Designing a nanobody against a beta-soluble NSF attachment protein-like target

The starting design is a nanobody that sits across a mostly helical face of a beta-soluble NSF attachment protein-like target. Structures and outcomes alike are computed, with each effect resting on how a model rates the interface.

Target, possibly one domain of the protein: EDACEIYARAANMFKMAKNWSAAGNAFCQAARLHMQLQNKLDSATSFVDAGNAFKKADPQEAINCLNQAIDIYTDMVSLQPRSGAGMSPQP

Starting nanobody: QVQLVESGGGLVQAGGSLRLSCAASGRTFSINAMGWFRQAPGKEREIVGAIKWVTGRTYYADSVRGRVTISRDYAQNTVYLQMNSLKPEDTAVYYCAATERFVILGPVSASDFAYWGQGTQVTVSS

Computed backbone of the complex, before any changes:
Amino acid sequence: EDACEIYARAANMFKMAKNWSAAGNAFCQAARLHMQLQNKLDSATSFVDAGNAFKKADPQEAINCLNQAIDIYTDMVSLQPRSGAGMSPQP
Amino acid sequence: QVQLVESGGGLVQAGGSLRLSCAASGRTFSINAMGWFRQAPGKEREIVGAIKWVTGRTYYADSVRGRVTISRDYAQNTVYLQMNSLKPEDTAVYYCAATERFVILGPVSASDFAYWGQGTQVTVSS
């Protein structure tokens, strides 16, 4: 229970105060930290939470966040090598 | 909203290597993809390669395939272009680009990218 939990708690506090942009930003920070820790599902979930928070304040940003979650989910079902290789684009 | 700053350019001899960096700042959490483009004098800007931000999956143009690697440091909001076996024809201004729009990797174009850096010069001498 570390920075990820702190950002999630802050995001929920901002939701209660109806500061939707701050809530969305806090969820995005949680998503980034989860990805750094290789917690892909938690990262995708945090991006969804960010998208839901942004829906009222910035619908385009909500779409952007949901697209990040889609990328993560799609990557989780892929059989191809992940980032860092850089040499193997596939036909 | 998103600012991009390239660095690492310079003069290098043919056959050498060079690593470019591009630091992103601002609302970086919504970046979907980043790319490297280059423009030689008198030529049109062309794709070098692109990377999906959260997953790290990459695409490379045929002209550089096998000689370049794009990677990213997700925590530092930085993307890198490692160039090896450089040729005089690689001489160009190299640009970092980013977009919030959903990108399907493949032959992407400059029009897919909304944010651009100022460019860094790479000169390859024979």
């Amino acid at each position: 229970e570390d920075a990820c939990e702190i950002y999630a708690r802050a995001a929920n506090m901002f939701k209660m105060a109806k500061n939707w942009s701050a809530a969305g930003n806090a969820f995005c920070q949680a998503a980034r930290l989860h990805m750094q820790l290789q917690n892909k599902l938690d990262s995708a979930t945090s991006f969804v939470d960010a998208g839901n928070a942004f829906k009222k304040a910035d619908p385009q940003e909500a779409i952007n966040c949901l697209n990040q979650a889609i990328d993560i989910y799609t990557d989780m079902v892929s059989l191809q090598p992940r980032s860092g290789a850089g040499m193997s684009p596939q036909p | 909203q998103v600012q991009l700053v390239e660095s690492g350019g310079g003069l290098v001899q043919a056959g050498g290597s060079l690593r470019l960096s591009c630091a992103a700042s601002g609302r970086t959490f919504s970046i979907n993809a980043m790319g490297w483009f280059r423009q030689a004098p008198g030529k049109e800007r062309e794709i070098v390669g692109a990377i999906k931000w959260v997953t790290g999956r990459t695409y490379y143009a045929d002209s550089v395939r096998g000689r370049v690697t794009i990677s990213r440091d997700y925590a530092q909001n930085t993307v890198y272009l490692q160039m090896n076996s450089l040729k005089p024809e690689d001489t160009a201004v190299y640009y970092c680009a980013a977009t919030e729009r959903f990108v399907i990797l493949g032959p992407v174009s400059a029009s897919d990218f909304a944010y651009w850096g100022q460019g860094t010069q790479v000169t390859v001498s024979s």

Residues are numbered sequentially along each chain, not by an antibody scheme. In the nanobody's CDR1 loop, F29 rests on target N25, C28 and E61, while N32 hydrogen-bonds to target D71. In CDR2, V54 lies against target F47, Q68 and I72, and K52 and R57 form salt bridges with target D71 and D75, respectively. Framework residue Y74 leans on target R32, M35 and Q36, and F102 in CDR3 meets target N67 and D71. Every replacement is made in the nanobody, and each candidate is built on the running best and compared with it.

1. N32Q lengthens the CDR1 side chain that hydrogen-bonds to target D71. The candidate comes out behind in the prediction and is dropped. The model cannot place it reliably, though the extra carbon may put the amide out of position for that bond.

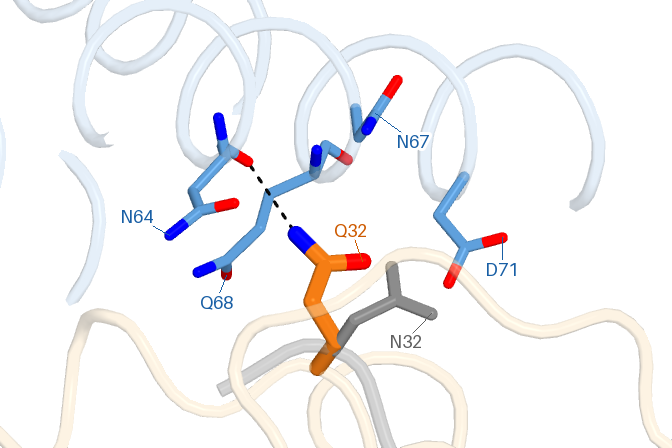
N32Q near target N67, Q68 and D71, with the old side chain gray, the new one orange and target residues blue. Dashes in these pictures mark polar contacts in a single prediction; the text goes by what most predictions agree on, which may be fewer bonds.

2. V54N puts an amide in CDR2 where valine touches target F47, Q68 and I72. The result is a predicted gain, and this becomes the running best. Asparagine gives up F47 but stays against I72 and hydrogen-bonds to Q68, which probably repays the lost hydrophobic contact.

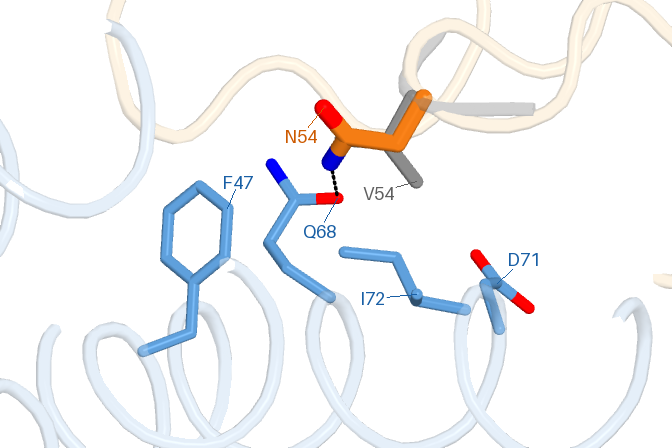
V54N beside target F47, Q68 and I72.

3. N54L swaps that asparagine, with its hold on target Q68 and I72, for leucine. The modelled interaction gets much weaker, and no dependable pose emerges. Leucine has a similar shape but no side-chain hydrogen bond to offer, suggesting that the polar group matters.

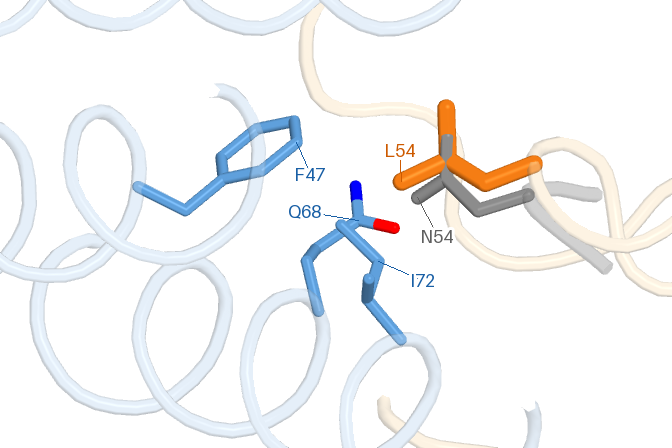
N54L with target F47, Q68 and I72.

4. F29Y adds a hydroxyl to a CDR1 ring that now lies on target C28 and F54, its backbone bonded to target Q68. The prediction hardly moves, so phenylalanine stays. Tyrosine keeps C28 and bonds to target N25 and, through its backbone, R32, but loses F54 and Q68. The trade looks even.

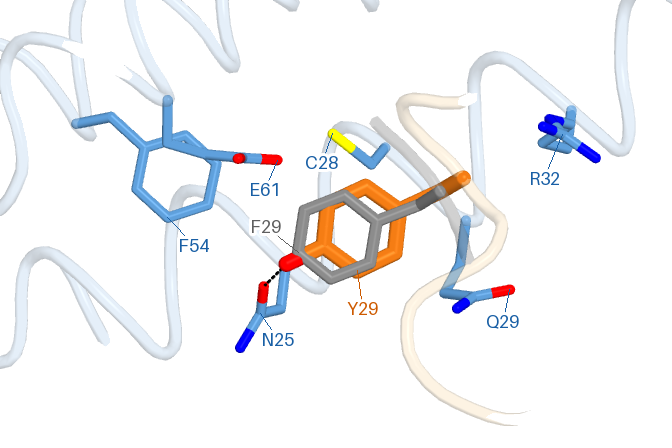
F29Y among target N25, C28, R32 and F54.

5. N54V and E100I come together, removing the amide bonded to target Q68 and a CDR3 negative charge close to target E61. The pair is expected to hurt and is discarded. Its pose is uncertain. Valine has already trailed asparagine at 54, which could account for the loss whatever isoleucine does.

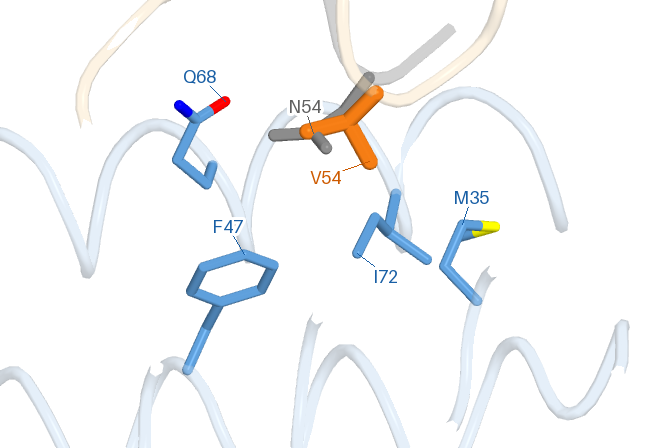
N54V near target M35, F47, Q68 and I72.

6. N32S and N54G shrink the two asparagines that bond to target D71 and Q68, respectively. A large predicted loss follows, with no trustworthy pose. Giving up both amides may leave the loops poorly anchored, though the blame cannot be divided.

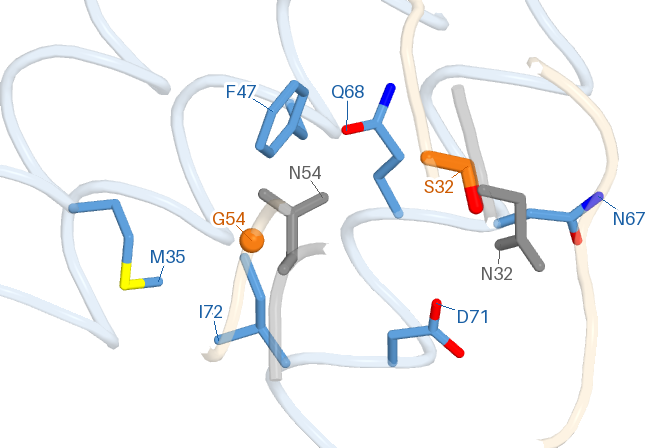
N54G and N32S with target F47, Q68, D71 and I72.

7. S30T and N32G both alter CDR1, where the backbone of S30 bonds to target Q68 and N32 bonds to target D71. This candidate falls far behind in the prediction, and its placement is unresolved. Glycine has no side chain for D71 and may loosen the loop, while threonine's share is unknown.

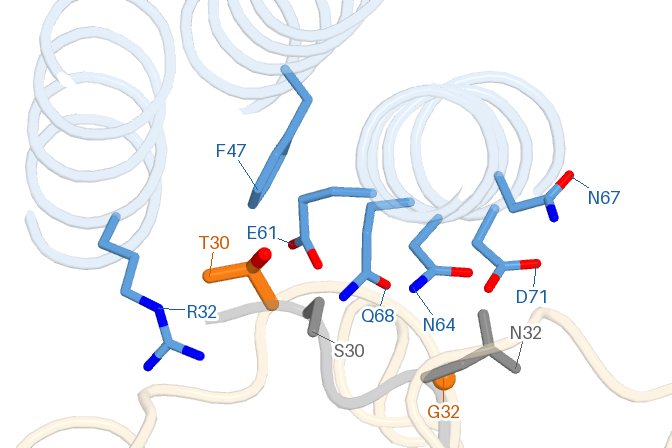
S30T and N32G laid onto the earlier design's pose, near target N64, Q68 and D71.

8. R27S removes a CDR1 salt bridge to target E61, and S30Y adds a ring where the backbone meets target Q68. Together they are predicted to be very harmful. With no firm pose to inspect, lost charge pairing and crowding are both possible causes.

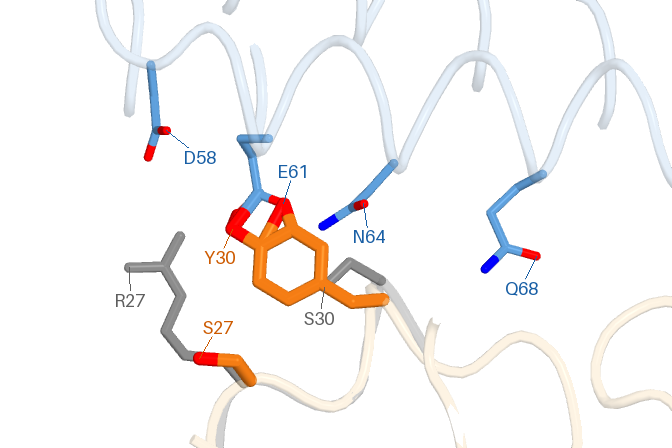
S30Y and R27S near target D58, E61, N64 and Q68.

9. F29V trims the ring on target C28 and F54, while S30H enlarges its neighbor; both backbones bond to target Q68. The pair is predicted to be harmless but brings no gain, and is left behind. In a shifted pose, valine touches target C28 and R32, and histidine bonds to target E61 while keeping Q68. A ring at 29 seems dispensable, at least in this pairing.

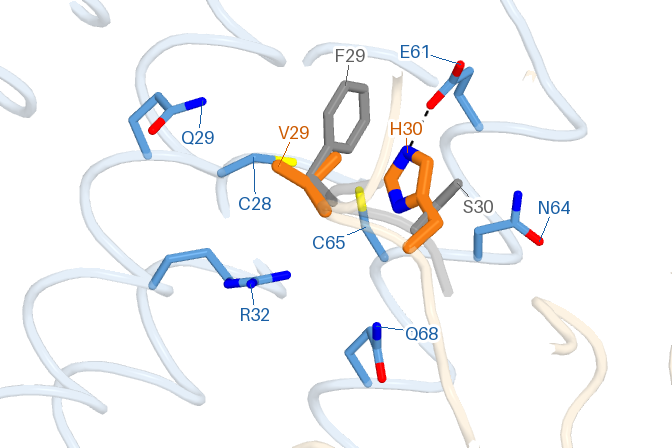
F29V and S30H with target C28, R32, E61 and Q68.

10. N32F replaces the amide bonded to target D71, and T58V changes a CDR2 residue with no lasting target contact. The prediction is about level, so neither is kept. Phenylalanine lies on target Q68 and D71, and V58 stays out of the interface. Nanobody K52 gains packing on D71 as F102 loses it. The ring's contacts may offset the missing hydrogen bond.

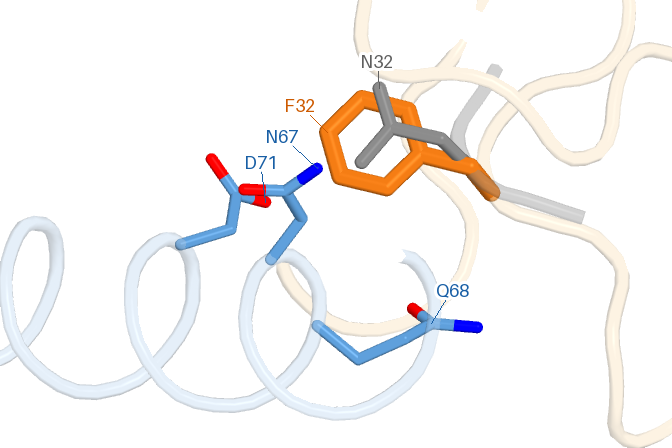
N32F beside target N67, Q68 and D71.

11. N54V takes away the amide at target Q68 and I72, this time alongside A110V, at a CDR3 position clear of the target. The modelled interaction gets weaker. V54 touches target M35 and I72, V110 makes no steady contact, and nanobody T28 loses its backbone bond to target R32. The missing Q68 bond is again a likely cause.

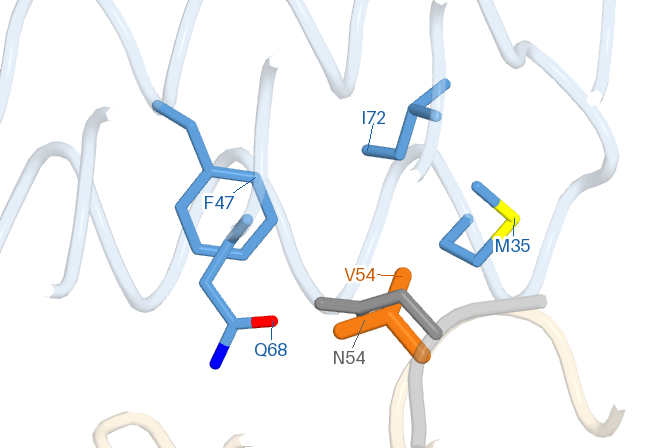
N54V against target M35, F47, Q68 and I72.

12. F29T shrinks the residue touching target C28, F54 and Q68, and E100N neutralizes the charge near target E61. The candidate comes out ahead in the prediction, and both replacements enter the running best. Threonine keeps C28 and makes backbone bonds to target R32 and Q68, while N100 only grazes target N64. A better-seated loop, less repulsion or both could be responsible.

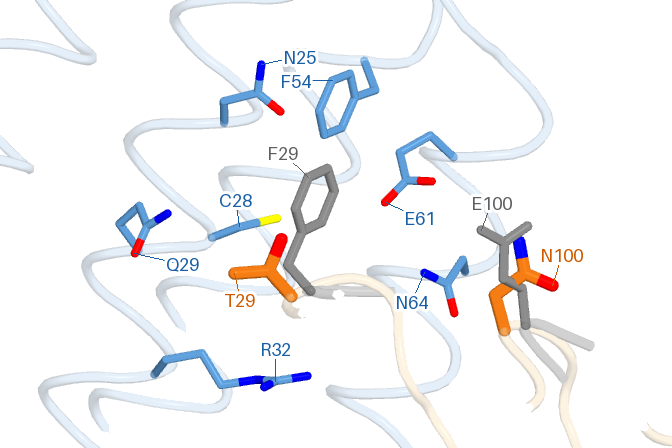
F29T and E100N near target C28, R32, E61 and N64.

13. T29R and N54Y enlarge two residues, the first touching target C28, R32 and Q68, the second target Q68 and I72. They are expected to hurt badly, and the model settles on no clear pose. Added bulk and the loss of the amide at 54 are plausible reasons, but neither is tested separately here.

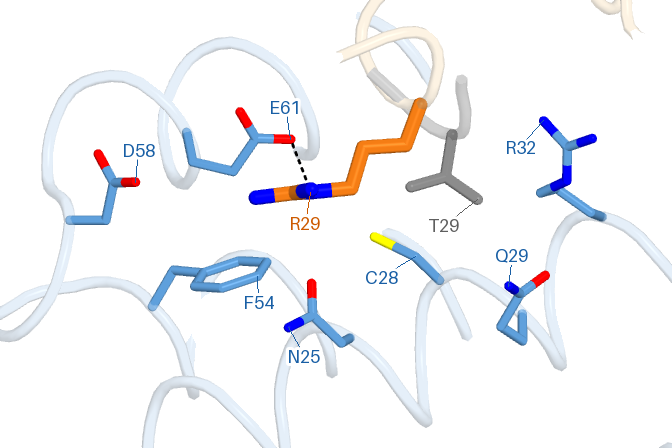
T29R with target N25, C28, R32 and E61.

14. N32Y puts a tyrosine in place of the asparagine bonded to target D71. The predicted loss is large, so asparagine stays. No reliable pose is available to explain it, and size alone is a poor answer, since phenylalanine was tolerated in candidate 10.

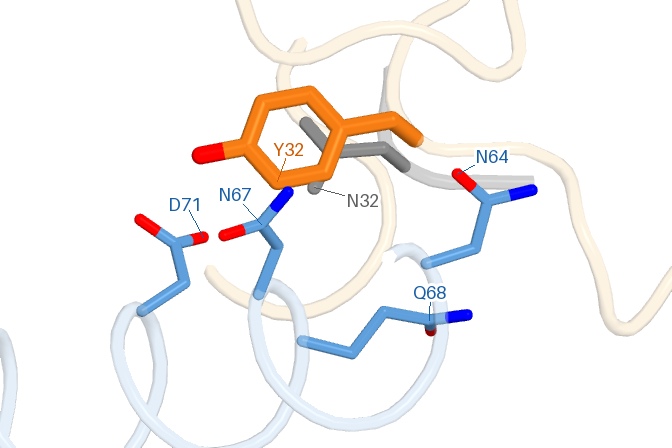
N32Y near target N64, N67, Q68 and D71.

15. R27F replaces the arginine that hydrogen-bonds to target N25 and forms a salt bridge with target E61. It is predicted to be harmful. The ring finds no steady partner and the pose shifts: nanobody T29 moves onto E61 and loses target Q68, and Y74 loses its bond to target R32. Arginine's charge and reach probably help hold the loop in register.

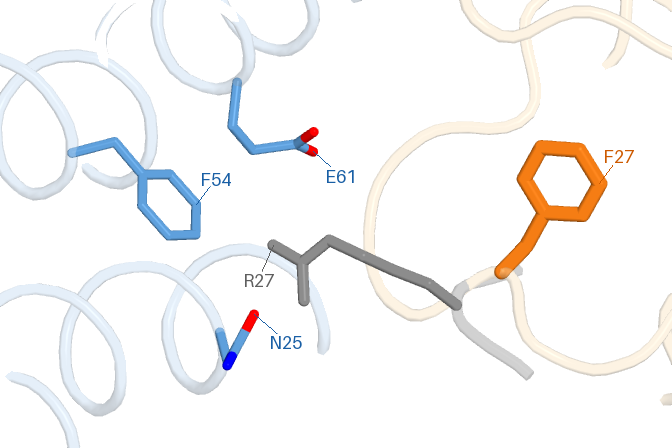
R27F with target N25, F54 and E61.

16. S30K changes a serine that now only brushes target R32, E61 and Q68, and R57H changes the arginine bonded to target D75 and S78. The modelled interaction is essentially unchanged, and the running best stands. Lysine forms a salt bridge with E61 and a backbone bond to target N64, while histidine hydrogen-bonds to D75. Nanobody R27 and N32 lose contacts, so gains and losses may cancel.

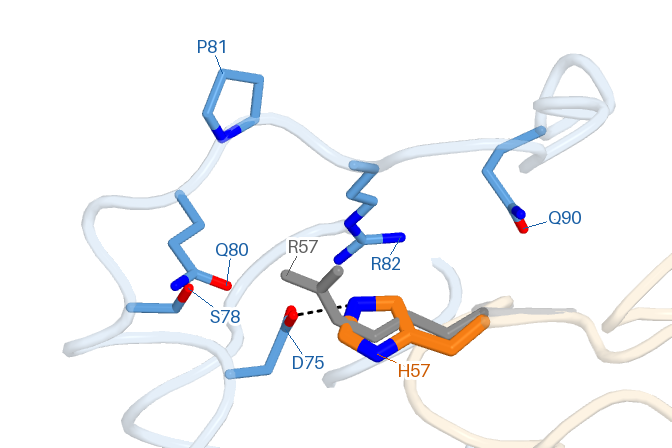
R57H beside target D75 and S78.

17. N32Y again replaces the amide bonded to target D71, now with P107K, at a CDR3 position with no steady target contact. The predicted gain is large, and both are carried forward. Tyrosine lies along target N67, Q68 and D71 and hydrogen-bonds to D71. Nanobody R27 gains a salt bridge to target D58, and S30 a bond to target E61. P107K is the only difference from candidate 14, yet lysine makes no steady contact, so the contacts leave the reversal unexplained. Removing proline might reshape CDR3 to accommodate the tyrosine.

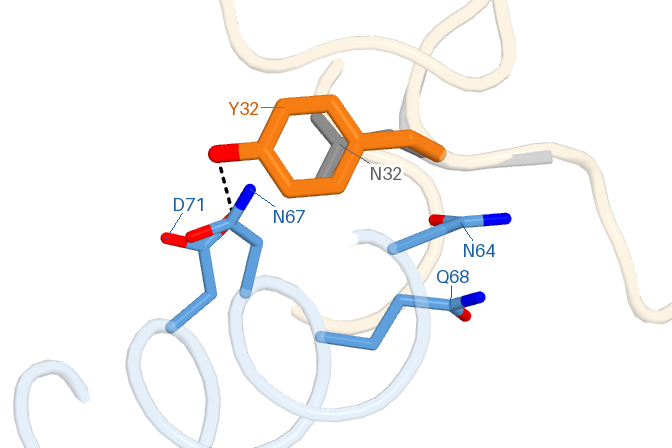
N32Y against target N64, N67, Q68 and D71.

18. N54I replaces the amide at target Q68 and I72, and R101H changes a CDR3 residue that just reaches target Q60. The candidate lands far behind in the prediction. Isoleucine touches target R32, M35, F47 and I72, and histidine has no steady partner. Nanobody W53 gains target R32, but R27, T29 and S30 all lose contacts. Extra hydrophobic packing seems a poor substitute for the Q68 bond, though R101H may contribute.

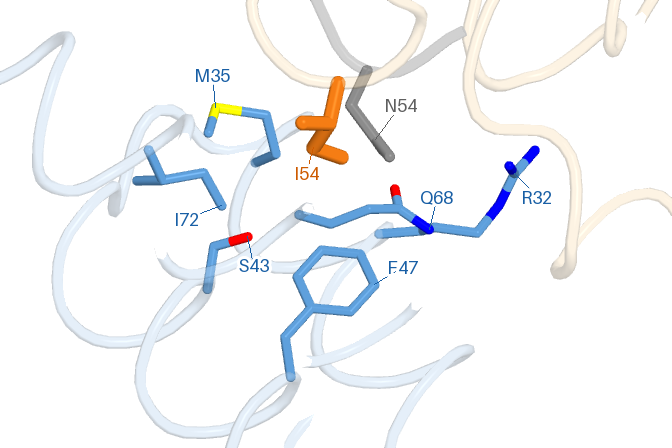
N54I among target R32, M35, F47, Q68 and I72.

The overall best is candidate 17, carrying F29T, N32Y, V54N, E100N and P107K. It is far ahead of the start in the prediction, and its interface is modelled with confidence.

Final nanobody: QVQLVESGGGLVQAGGSLRLSCAASGRTTSIYAMGWFRQAPGKEREIVGAIKWNTGRTYYADSVRGRVTISRDYAQNTVYLQMNSLKPEDTAVYYCAATNRFVILGKVSASDFAYWGQGTQVTVSS

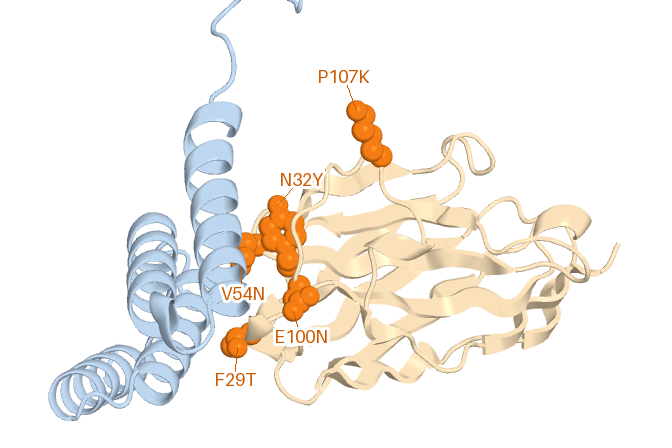
The final complex, with the target pale blue, the nanobody pale orange and side chains that differ from the start as orange spheres.

Against this target, the predictions favor an interface led by CDR1. Nanobody position 27 suits arginine, which reaches target N25, D58 and E61. Backbone bonds from positions 28 to 31 hold target R32, N64 and Q68, and a small threonine at 29 is enough to cover target C28. At 32, tyrosine supplies both packing and a bond to target D71, but is favored only alongside P107K.

In CDR2, the predictions favor asparagine at 54, bonded to target Q68 and resting on I72. Nanobody K52 pairs with target D71, T55 lies on D71 and D75, Y74 and A75 cover the patch around target Q36, and F102 meets target N67. These are retained contacts whose alternatives are untested. A neutral residue at 100 may suit the nearby target E61, though that benefit is never isolated.

The predictions argue against hydrophobic replacements at 54, losing the arginine at 27, and glutamine at 32. Serine and glycine at 32 also fare poorly, though only tried in pairs. They also caution against judging a replacement alone, since a residue with no steady target contact can change the outcome at the interface.